Minibinder against a bacterial nucleotidyltransferase: changes and predicted effects

The target is a nucleotidyltransferase from Bacteria; the sequence shown may be one domain of it.

Target sequence: MEKVIQVLKELVSKKIIESYAIGGAVGVIFYTETINTKDVDIFVAPQMTKSGIVHLGSIYEYLKNAGFVMEGQYFIIGGIPVDFIAAYNELTLEALYNSIEKPYGKTKVKVLRPEYLLAIALQTGRPQDLKKVDLLRGEVDLDKTLLKDILKRYDLQKNWKKYVKE

Starting binder sequence: NRMTKAEIGEDFREAMRAAKREYKRRMRENRGGSEEERDRIERAFGRTKARIYARSLARLRAL

Structure prediction before any mutation:
């Protein structure tokens, strides 16, 4: 994990990405400690340049040139499968820009807030994503005002009612 | 609007700089204010950055 953090910081310093944050199942681990995943989802906002947006291909090219190996859709970094996810809509961009720093050893890493992890999981709506919703609701002291605002602004209130029993 | 890729990039950077100036101004004005108000200013800044990026991305996709 420390190697992953080093790579992320280098991608920012080299201006390949504007920002990053850990999401997905590993993002949930930062809040709940009850998880069984092997890969890391990294949300990125690729750099905006004069000639357009830096493509995910540029991230992959950088990593290949640095000697990292791609296996399927993942890059293996410090023995960890890493999936880079370009922020694809305003919800994921807001989640990214409102991410928080969490300690990890002697360093810090940016992680999506639990309210945004929940909202993204609801938007995706697959069974494994909905398990994250249940875990976050049961084990994290969510900011209910923030969560309600996010669900309203991104039209997820029906998803909430449909998938959340209580 | 019929912006070039270069103009979209410049608009993005200028909008981001302006958003940061406004964020800094609000934080200075809230010196000694509540932690809740500081959190609200932080979240508003994040929403503004998300909107700026999404707008620029949409403009690029429309070319």
């Amino acid at each position: 994990m420390e190697k992953v953090i080093q790579v992320l910081k280098e991608l920012v310093s080299k201006k390949i990405i504007e920002s990053y944050a850990i999401g997905g199942a590993v993002g949930v681990i930062f809040y709940t400690e009850t998880i069984n995943t092997k890969d890391v989802d990294i949300f990125v906002a690729p750099q905006m340049t004069k000639s357009g947006i830096v493509h995910l291909g540029s991230i992959y090219e950088y990593l290949k040139n640095a000697g990292f190996v791609m296996e399927g859709q993942y890059f293996i970094i410090g023995g960890i499968p890493v999936d880079f996810i370009a922020a694809y809509n305003e919800l994921t961009l807001e989640a990214l820009y409102n991410s928080i720093e969490k300690p990890y050893g002697k360093t810090k890493v940016k992680v999506l807030r639990p309210e945004y992890l929940l909202a993204i999981a609801l938007q995706t709506g697959r069974p494994q994503d909905l398990k994250k919703v249940d875990l976050l609701r049961g084990e994290v002291d969510l900011d209910k005002t923030l969560l309600k605002d996010i669900l309203k602004r991104y039209d997820l209130q029906k998803n909430w009612k449909k998938y959340v029993k209580e | 609007n019929r912006m070039t890729k270069a103009e979209i990039g410049e608009d993005f950077r200028e909008a981001m700089r302006a958003a940061k100036r406004e964020y800094k101004r609000r934080m200075r004005e809230n010196r000694g204010g509540s932690e809740e108000e500081r959190d609200r200013i932080e979240r508003a800044f994040g929403r503004t950055k998300a909107r700026i990026y999404a707008r620029s991305l949409a403009r690029l996709r429309a070319l």

Nobody has measured binding here: the structures and the effects described below are all computed by a structure prediction model.

1. Put simply, changing alanine 6 to tyrosine and alanine 50 to asparagine is predicted to make this binder stick to the target much less tightly. In the starting design, binder Ala6 on helix 1 pairs backbone to backbone with target Lys50, in a loop. Binder Ala50 on helix 2 sits against target Leu93 and Glu94, on a helix. With both changes the model can no longer place the binder reliably, so there are no new contacts to compare. Both new side chains are larger, and crowding is a plausible reason, but the two effects can't be separated. The starting design stays the incumbent.

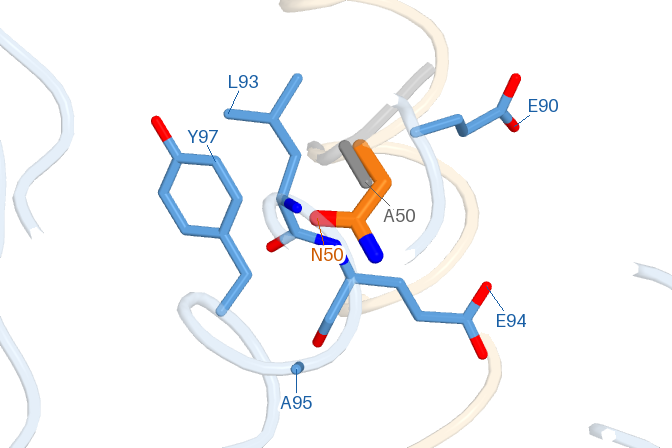
Binder alanine 50 to asparagine, laid onto the earlier design's pose, with the old side chain gray, the new one orange and target Glu90, Leu93, Glu94, Ala95 and Tyr97 blue. Throughout, dashed lines are the polar contacts of just the one model drawn; the discussion ignores those that don't recur across predictions.

2. In the variant with phenylalanine 12 to valine, arginine 47 to aspartate, alanine 50 to lysine and alanine 54 to tryptophan, the predicted interaction with the target is severely weakened. Before the changes, binder Phe12 covers target Glu18 and Met48, Arg47 lies along target Glu94 with target Arg153 nearby, and Ala50 fits against target Leu93 and Glu94. Ala54 has only marginal contact with target Leu93. Afterwards the placement is too uncertain to read. Aspartate next to target Glu94 would put two negative charges together, which may contribute, but no single change can be blamed. The incumbent is unchanged.

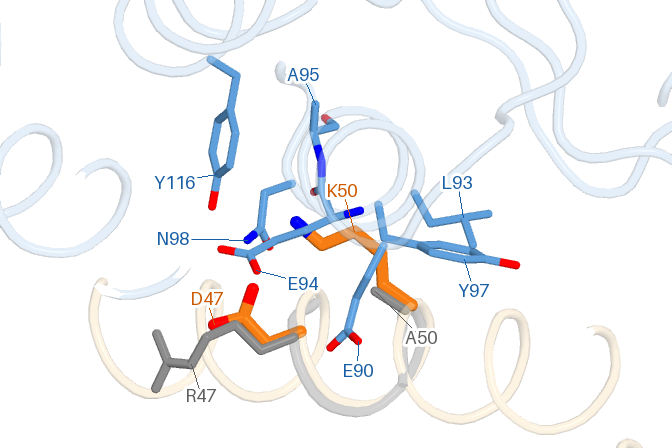
Binder alanine 50 to lysine and arginine 47 to aspartate, laid onto the earlier design's pose, with target Glu90, Leu93, Glu94, Ala95, Tyr97, Asn98 and Tyr116.

3. Given arginine 51 to lysine and tyrosine 53 to methionine, the model would expect binding that is improved. Both positions are on binder helix 2. Tyr53 touches target Ala45, Pro46, Met48, Ile53 and Leu93, and its side chain hydrogen-bonds to the backbone of Pro46. Met53 keeps only Pro46 and Leu93, while binder Leu57 gains contact with target Pro46 and Ile53. Residue 51 stays at the edge of target Glu90 and remains positive. A slimmer, flexible side chain at 53 may let its neighbors settle better, though the pair was changed together. This design becomes the incumbent, carrying Lys51 and Met53 forward.

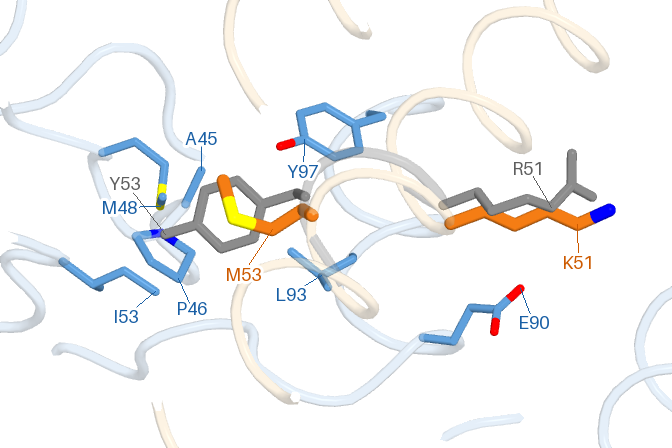
Binder tyrosine 53 to methionine and arginine 51 to lysine, with target Ala45, Pro46, Met48, Ile53, Glu90, Leu93 and Tyr97.

4. Here is the call for isoleucine 8 to methionine, glycine 9 to asparagine, phenylalanine 12 to tryptophan and lysine 49 to tyrosine: predicted binding is far down. Several contacts look respectable. Asn9 hydrogen-bonds through its side chain to the backbone of target Ser51, Trp12 still covers target Met48, and Tyr49 still lies on target Tyr97. However, binder Arg47 loses target Glu94 and binder Leu60 loses target Met48. The bulkier side chains may have shifted the binder, at the expense of those contacts. Which change matters most is unclear, and the incumbent stands.

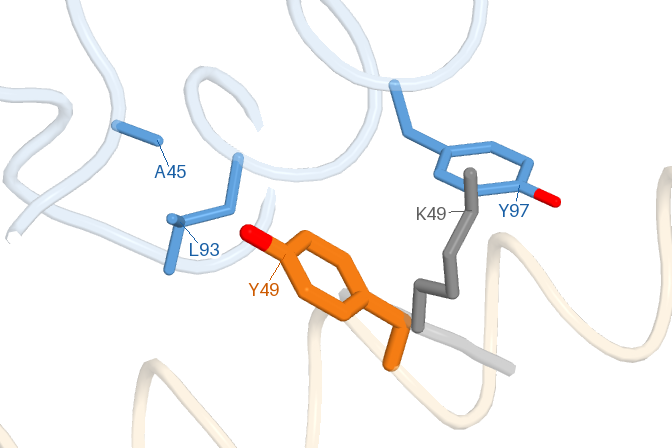
Binder lysine 49 to tyrosine, with target Ala45, Leu93 and Tyr97.

5. Per the model, arginine 47 to leucine with alanine 54 to serine appears to compromise binding. Binder Arg47 lies against target Glu94 and Arg153; Leu47 keeps Glu94 but not Arg153. At position 54, contact with target Glu90 turns into a hydrogen bond, and binder Arg61 gains one to the backbone of target Tyr88. These new polar contacts don't make up the difference in the prediction. Losing a positive charge beside acidic Glu94 is one possible reason, though the serine may share the blame. The incumbent is kept.

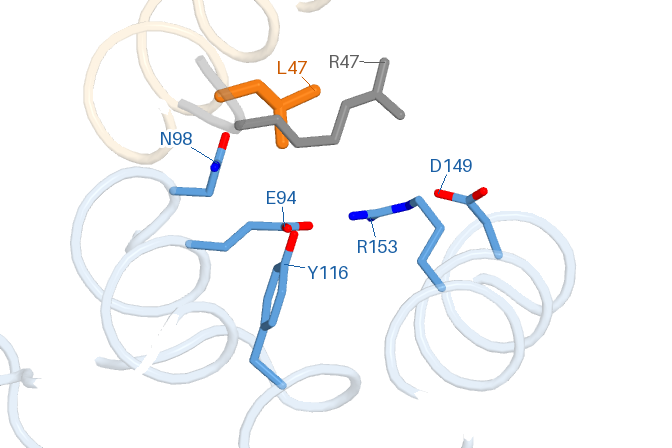
Binder arginine 47 to leucine, with target Glu94, Asn98, Tyr116, Asp149 and Arg153.

6. The methionine 16 to arginine change seems to help, according to the prediction. This residue is on binder helix 1. In the starting design Met16 rests on target Tyr97, but in the incumbent it has no lasting contact with the target. Arg16 forms a salt bridge with target Glu18, on a strand. The likely reason is simple: a positive side chain meets a negative one where there was little to lose. As this is the only change, the gain belongs to it. Arg16 joins Lys51 and Met53 in the new incumbent.

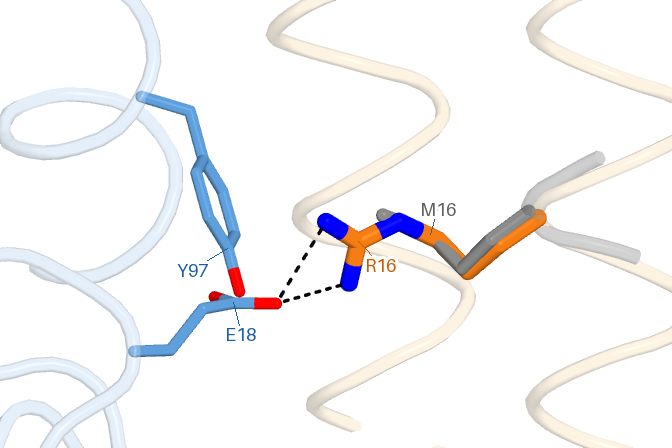
Binder methionine 16 to arginine, with target Glu18 and Tyr97.

7. Put simply, lysine 49 to tryptophan and alanine 50 to valine are predicted to make this binder stick to the target much less tightly. In the incumbent, binder Lys49 lies on target Tyr97 and Ala50 sits against target Leu93 and Glu94. With both changes, no dependable placement remains. Valine is only modestly larger than alanine and is not polar, so if position 50 is at fault, size is a more likely problem than polarity. The tryptophan next door could equally be responsible. The incumbent is unchanged.

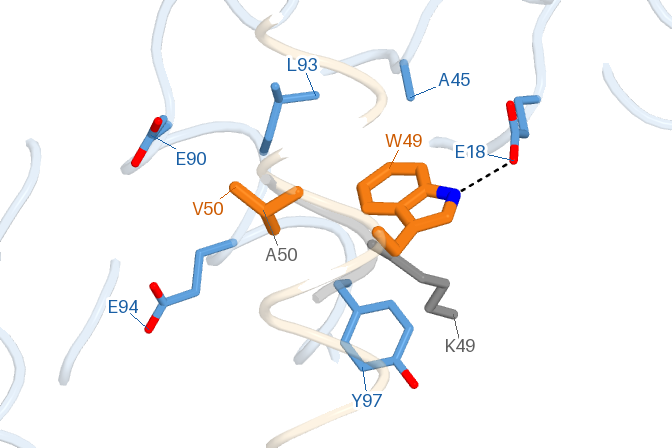
Binder alanine 50 to valine and lysine 49 to tryptophan, with target Glu18, Ala45, Glu90, Leu93, Glu94 and Tyr97.

8. In the glycine 46 to valine variant, the predicted interaction with the target is severely weakened. Gly46 on binder helix 2 runs close by target Tyr97 and Asn98, and Val46 makes fuller contact with both. Other contacts appear too, including a salt bridge from binder Arg47 to target Asp149. But the salt bridge between binder Asp39 and target Arg113 disappears, as do the contacts of binder Arg43 with target Leu146 and of Met53 with target Pro46. The added bulk probably makes the binder sit differently. This is a single change, so the loss is its own, and the incumbent stays.

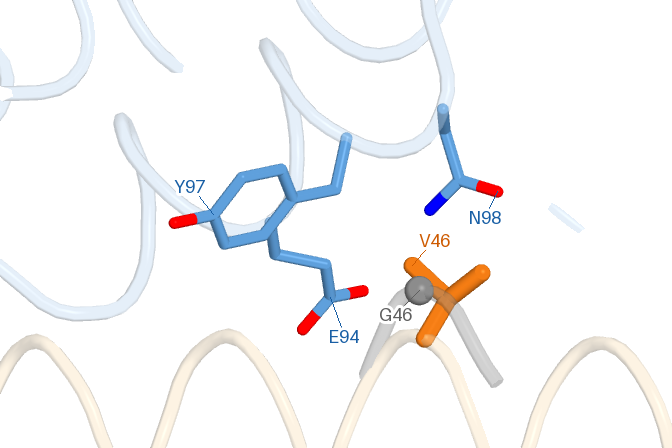
Binder glycine 46 to valine, with target Glu94, Tyr97 and Asn98.

9. Given glutamate 42 to lysine and lysine 49 to threonine, the model would expect binding that is diminished. Both are on binder helix 2. Residue 42 stays at the margin of target Asn98 before and after, and Thr49 still touches target Tyr97, as Lys49 does. The listed contacts therefore don't explain the drop. Each change alters charge, and threonine is also much shorter than lysine, but the pair can't be untangled. The incumbent remains.

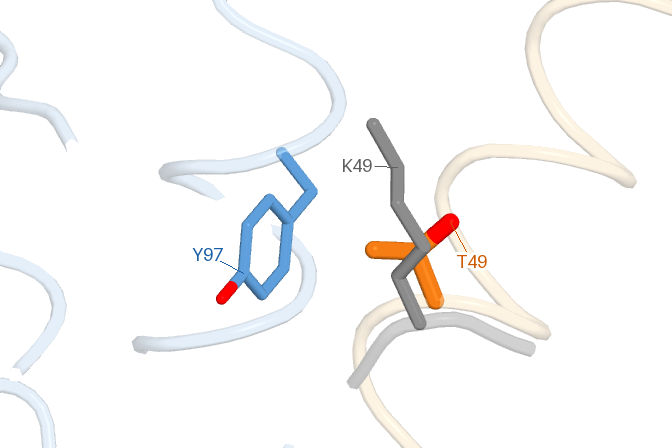
Binder lysine 49 to threonine, with target Tyr97.

10. Here is the call for phenylalanine 12 to tyrosine: predicted binding is flat. Tyr12 still covers target Met48, as Phe12 does, and its hydroxyl adds a hydrogen bond with target Glu18. Meanwhile the salt bridge between binder Asp39 and target Arg113 is lost. The two may roughly cancel out, which would fit a change that keeps the aromatic ring and its approximate size. With no gain to carry forward, the incumbent keeps Phe12.

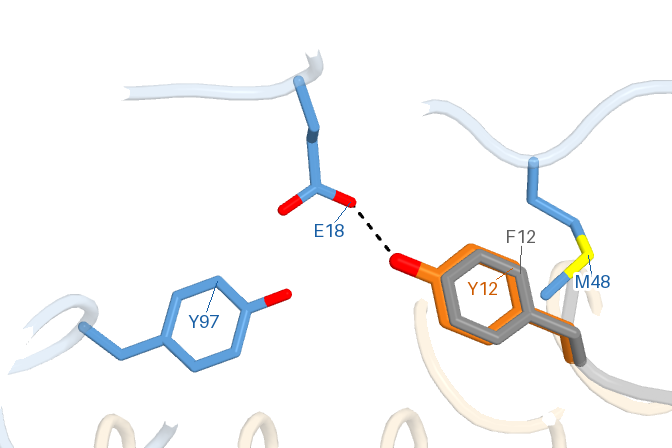
Binder phenylalanine 12 to tyrosine, with target Glu18, Met48 and Tyr97.

11. Per the model, lysine 5 to glutamine, arginine 47 to leucine, methionine 53 to phenylalanine and leucine 57 to isoleucine together appear to compromise binding badly. Gln5 gains a side-chain hydrogen bond to the backbone of target Ser51, and Phe53 reaches target Ile53 and Tyr97 as well as Pro46 and Leu93. Against that, Leu47 loses target Arg153, and Ile57 keeps target Tyr88 but loses Pro46 and Ile53. Binder Asp39 and Arg43 also drop their contacts with target Arg113 and Leu146. More contact at position 53 evidently doesn't rescue the set. The incumbent is unchanged.

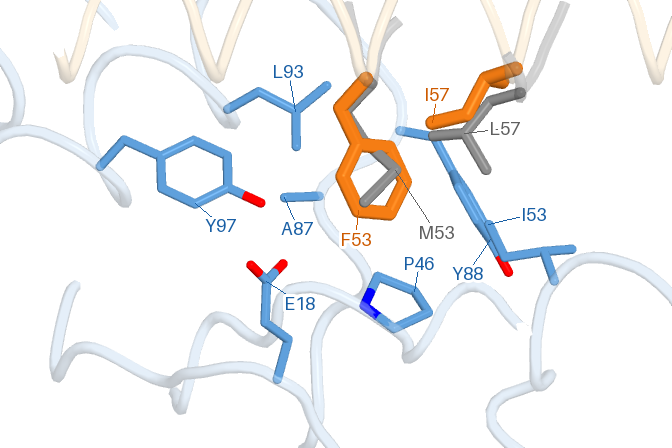
Binder methionine 53 to phenylalanine and leucine 57 to isoleucine, with target Glu18, Pro46, Ile53, Ala87, Tyr88, Leu93 and Tyr97.

12. The phenylalanine 12 to leucine, lysine 51 to leucine, alanine 54 to asparagine and leucine 60 to phenylalanine changes together seem to hurt, and the predicted loss is large. In the incumbent, binder Phe12 covers target Met48, and Leu60 fits among target Met48, Gly52 and Ile53. Lys51 skirts target Glu90, which Ala54 touches more firmly. None of this can be traced afterwards, because the model has no settled placement. Leucine at 51 removes a positive charge near acidic Glu90, a possible factor among several. The incumbent stands.

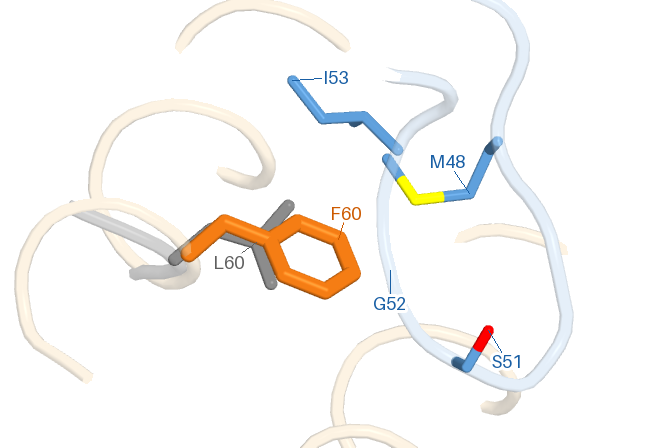
Binder leucine 60 to phenylalanine, laid onto the earlier design's pose, with target Met48, Ser51, Gly52 and Ile53.

13. Put simply, alanine 50 to arginine is predicted to make this binder stick to the target much less tightly. Ala50 nestles against target Leu93 and Glu94, and with arginine there the model loses its grip on where the binder sits. A positive charge near Glu94 might sound attractive, but arginine is far larger than alanine, and lack of room is the likelier explanation. Nothing else is changed, so the loss belongs to this position. The incumbent keeps Ala50.

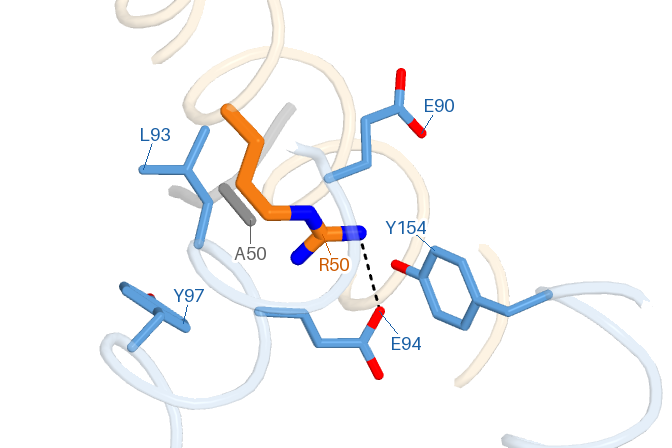
Binder alanine 50 to arginine, with target Glu90, Leu93, Glu94, Tyr97 and Tyr154.

14. In the variant with arginine 13 to asparagine and lysine 49 to leucine, the predicted interaction with the target is severely weakened. Binder Arg13 makes only slight contact with target Thr49 and Lys50, and Asn13 makes none that lasts. Leu49 still lies on target Tyr97, but binder Ala54 loses target Glu90. These modest differences don't account for so large a drop. Leucine does remove the positive charge of Lys49, which may matter, though the pair leaves this open. The incumbent is kept.

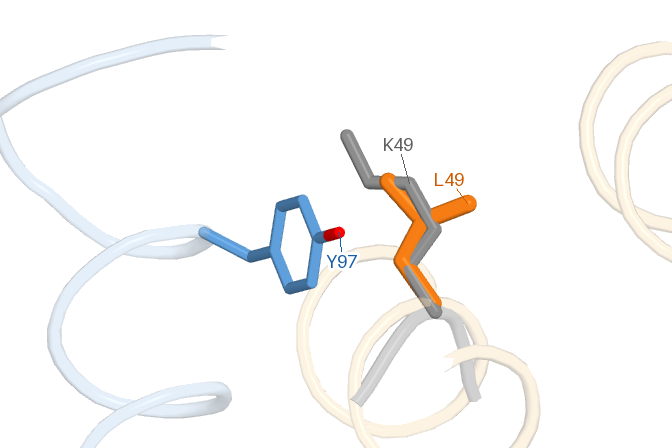
Binder lysine 49 to leucine, with target Tyr97.

15. Given lysine 5 to leucine and arginine 47 to asparagine, the model would expect binding that is greatly diminished. Leu5 moves from target Ser51 to neighboring Gly52. Asn47 keeps target Glu94 and gains a hydrogen bond with target Asn98, but loses Arg153. Binder Asp39 no longer pairs with target Arg113, and Ala54 leaves target Glu90. Both changes remove a positive charge, which may be part of the reason; their shares are unknown. The incumbent remains.

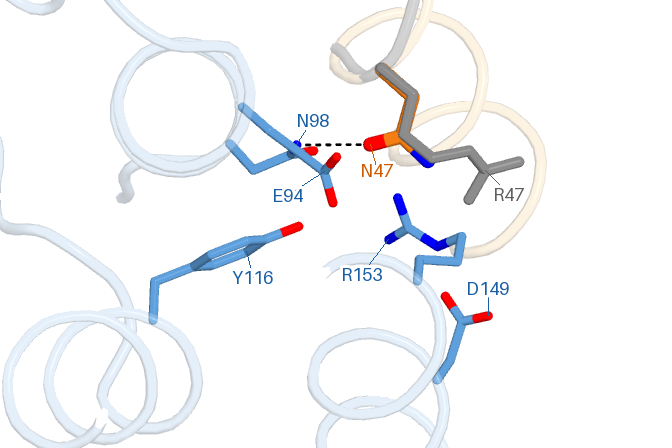
Binder arginine 47 to asparagine, with target Glu94, Asn98, Tyr116, Asp149 and Arg153.

16. Here is the call for glycine 9 to lysine, arginine 13 to glutamate, arginine 31 to lysine and alanine 54 to valine: predicted binding is up. Gly9 only grazes target Met48 and Thr49, while Lys9 lies firmly along both and reaches Lys50. Glu13 has no lasting contact, residue 31 in the binder's loop has none before or after, and Val54 keeps target Glu90. Binder Ala6 regains its backbone pairing with target Lys50, and Met53 and Ser56 now touch target Met48. The longer side chain at 9 is a plausible contributor, but the gain belongs to the set. All four changes enter the new incumbent.

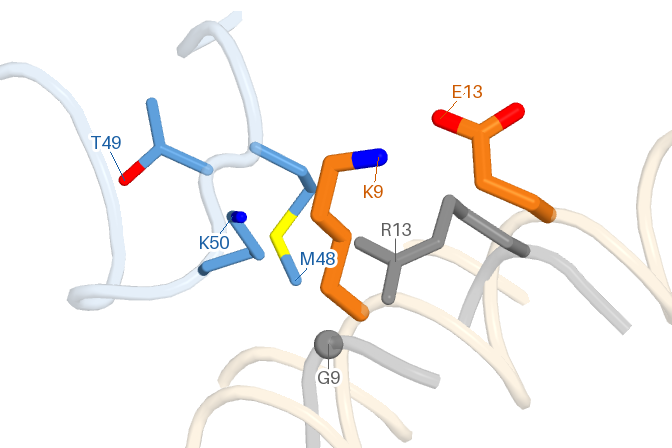
Binder glycine 9 to lysine and arginine 13 to glutamate, with target Met48, Thr49 and Lys50.

17. Per the model, isoleucine 8 to alanine, arginine 16 to glutamate, methionine 53 to serine and leucine 60 to glutamate together appear to compromise binding badly. The incumbent has binder Arg16 paired with target Glu18, Met53 against target Pro46, Met48 and Leu93, and Leu60 on target Met48 and Gly52. Ile8 adds a light touch on Met48. After the changes no reliable placement is left. Glutamate at 16 would face Glu18 with like charge, and serine at 53 gives up most of a greasy side chain, so several causes are possible. The incumbent is unchanged.

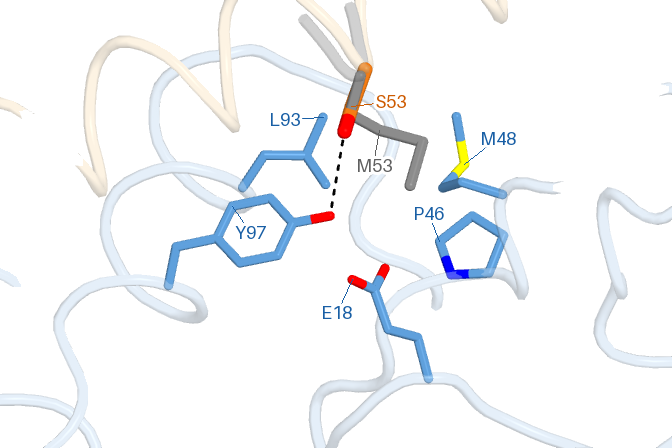
Binder methionine 53 to serine, with target Glu18, Pro46, Met48, Leu93 and Tyr97.

18. The arginine 43 to tyrosine and alanine 50 to leucine changes seem to hurt, with a large predicted loss. Binder Arg43 lies on target Leu146, despite having the like-charged target Arg113 nearby, and Ala50 sits against target Leu93 and Glu94. With both changes the model can't settle the binder on the target. Leucine is greasy but bigger than alanine, so tight space at position 50 is again a fair inference, with the tyrosine a possible partner in the loss. The incumbent stays as it is.

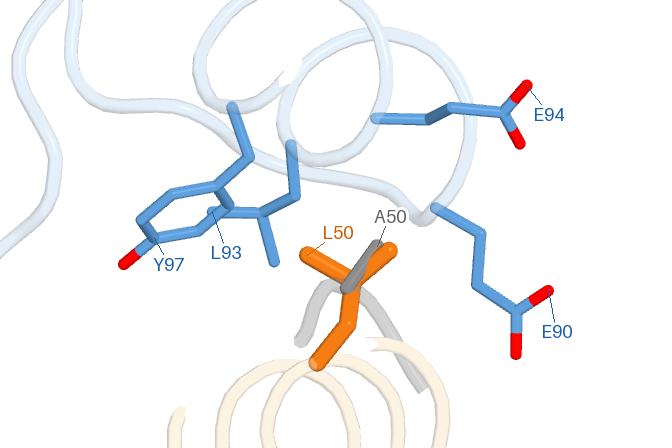
Binder alanine 50 to leucine, with target Glu90, Leu93, Glu94 and Tyr97.

The best design overall is therefore the one from paragraph 16, with Lys9, Glu13, Arg16, Lys31, Lys51, Met53 and Val54 in place of the starting residues. It is predicted to bind far better than the starting design.

Final binder sequence: NRMTKAEIKEDFEEARRAAKREYKRRMRENKGGSEEERDRIERAFGRTKAKIMVRSLARLRAL

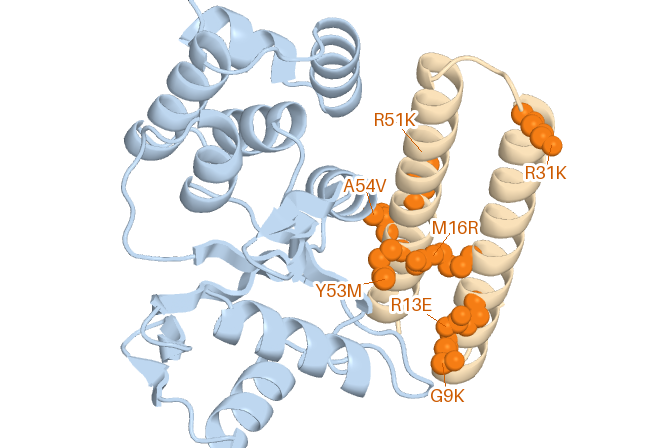
The whole final complex, target pale blue and binder pale orange, with the side chains that differ from the start as orange spheres.

What this target wants from a binder

The predictions favor a close-fitting helix 2 against target Leu93 and Glu94. Binder position 50 should stay alanine: every larger residue tried there comes with a large predicted loss, and arginine does so alone. Position 46 should stay glycine, since valine alone is costly.

Around target Pro46, Met48 and Leu93, the predictions favor greasy side chains: methionine at 53, and leucine at 57 and 60, although the alternatives there were only tested in groups. Position 12 suits an aromatic of phenylalanine's size. Tyrosine is tolerated, while valine, leucine and tryptophan appear only in sets that fail.

Charge matters at the edges. Arginine at 16, facing target Glu18, is the clearest single gain. Keeping arginine at 47 and lysine at 49 is also favored, as every set replacing either one is predicted to be worse, though neither was tested alone. Lysine at 9, along target Met48 to Lys50, and valine at 54, beside target Glu90, belong to a set that helps, so their separate worth is unproven.

Above all, avoid bulk where the helices sit close, and don't judge a change by its new contacts alone: several designs gain some and are still predicted to bind worse.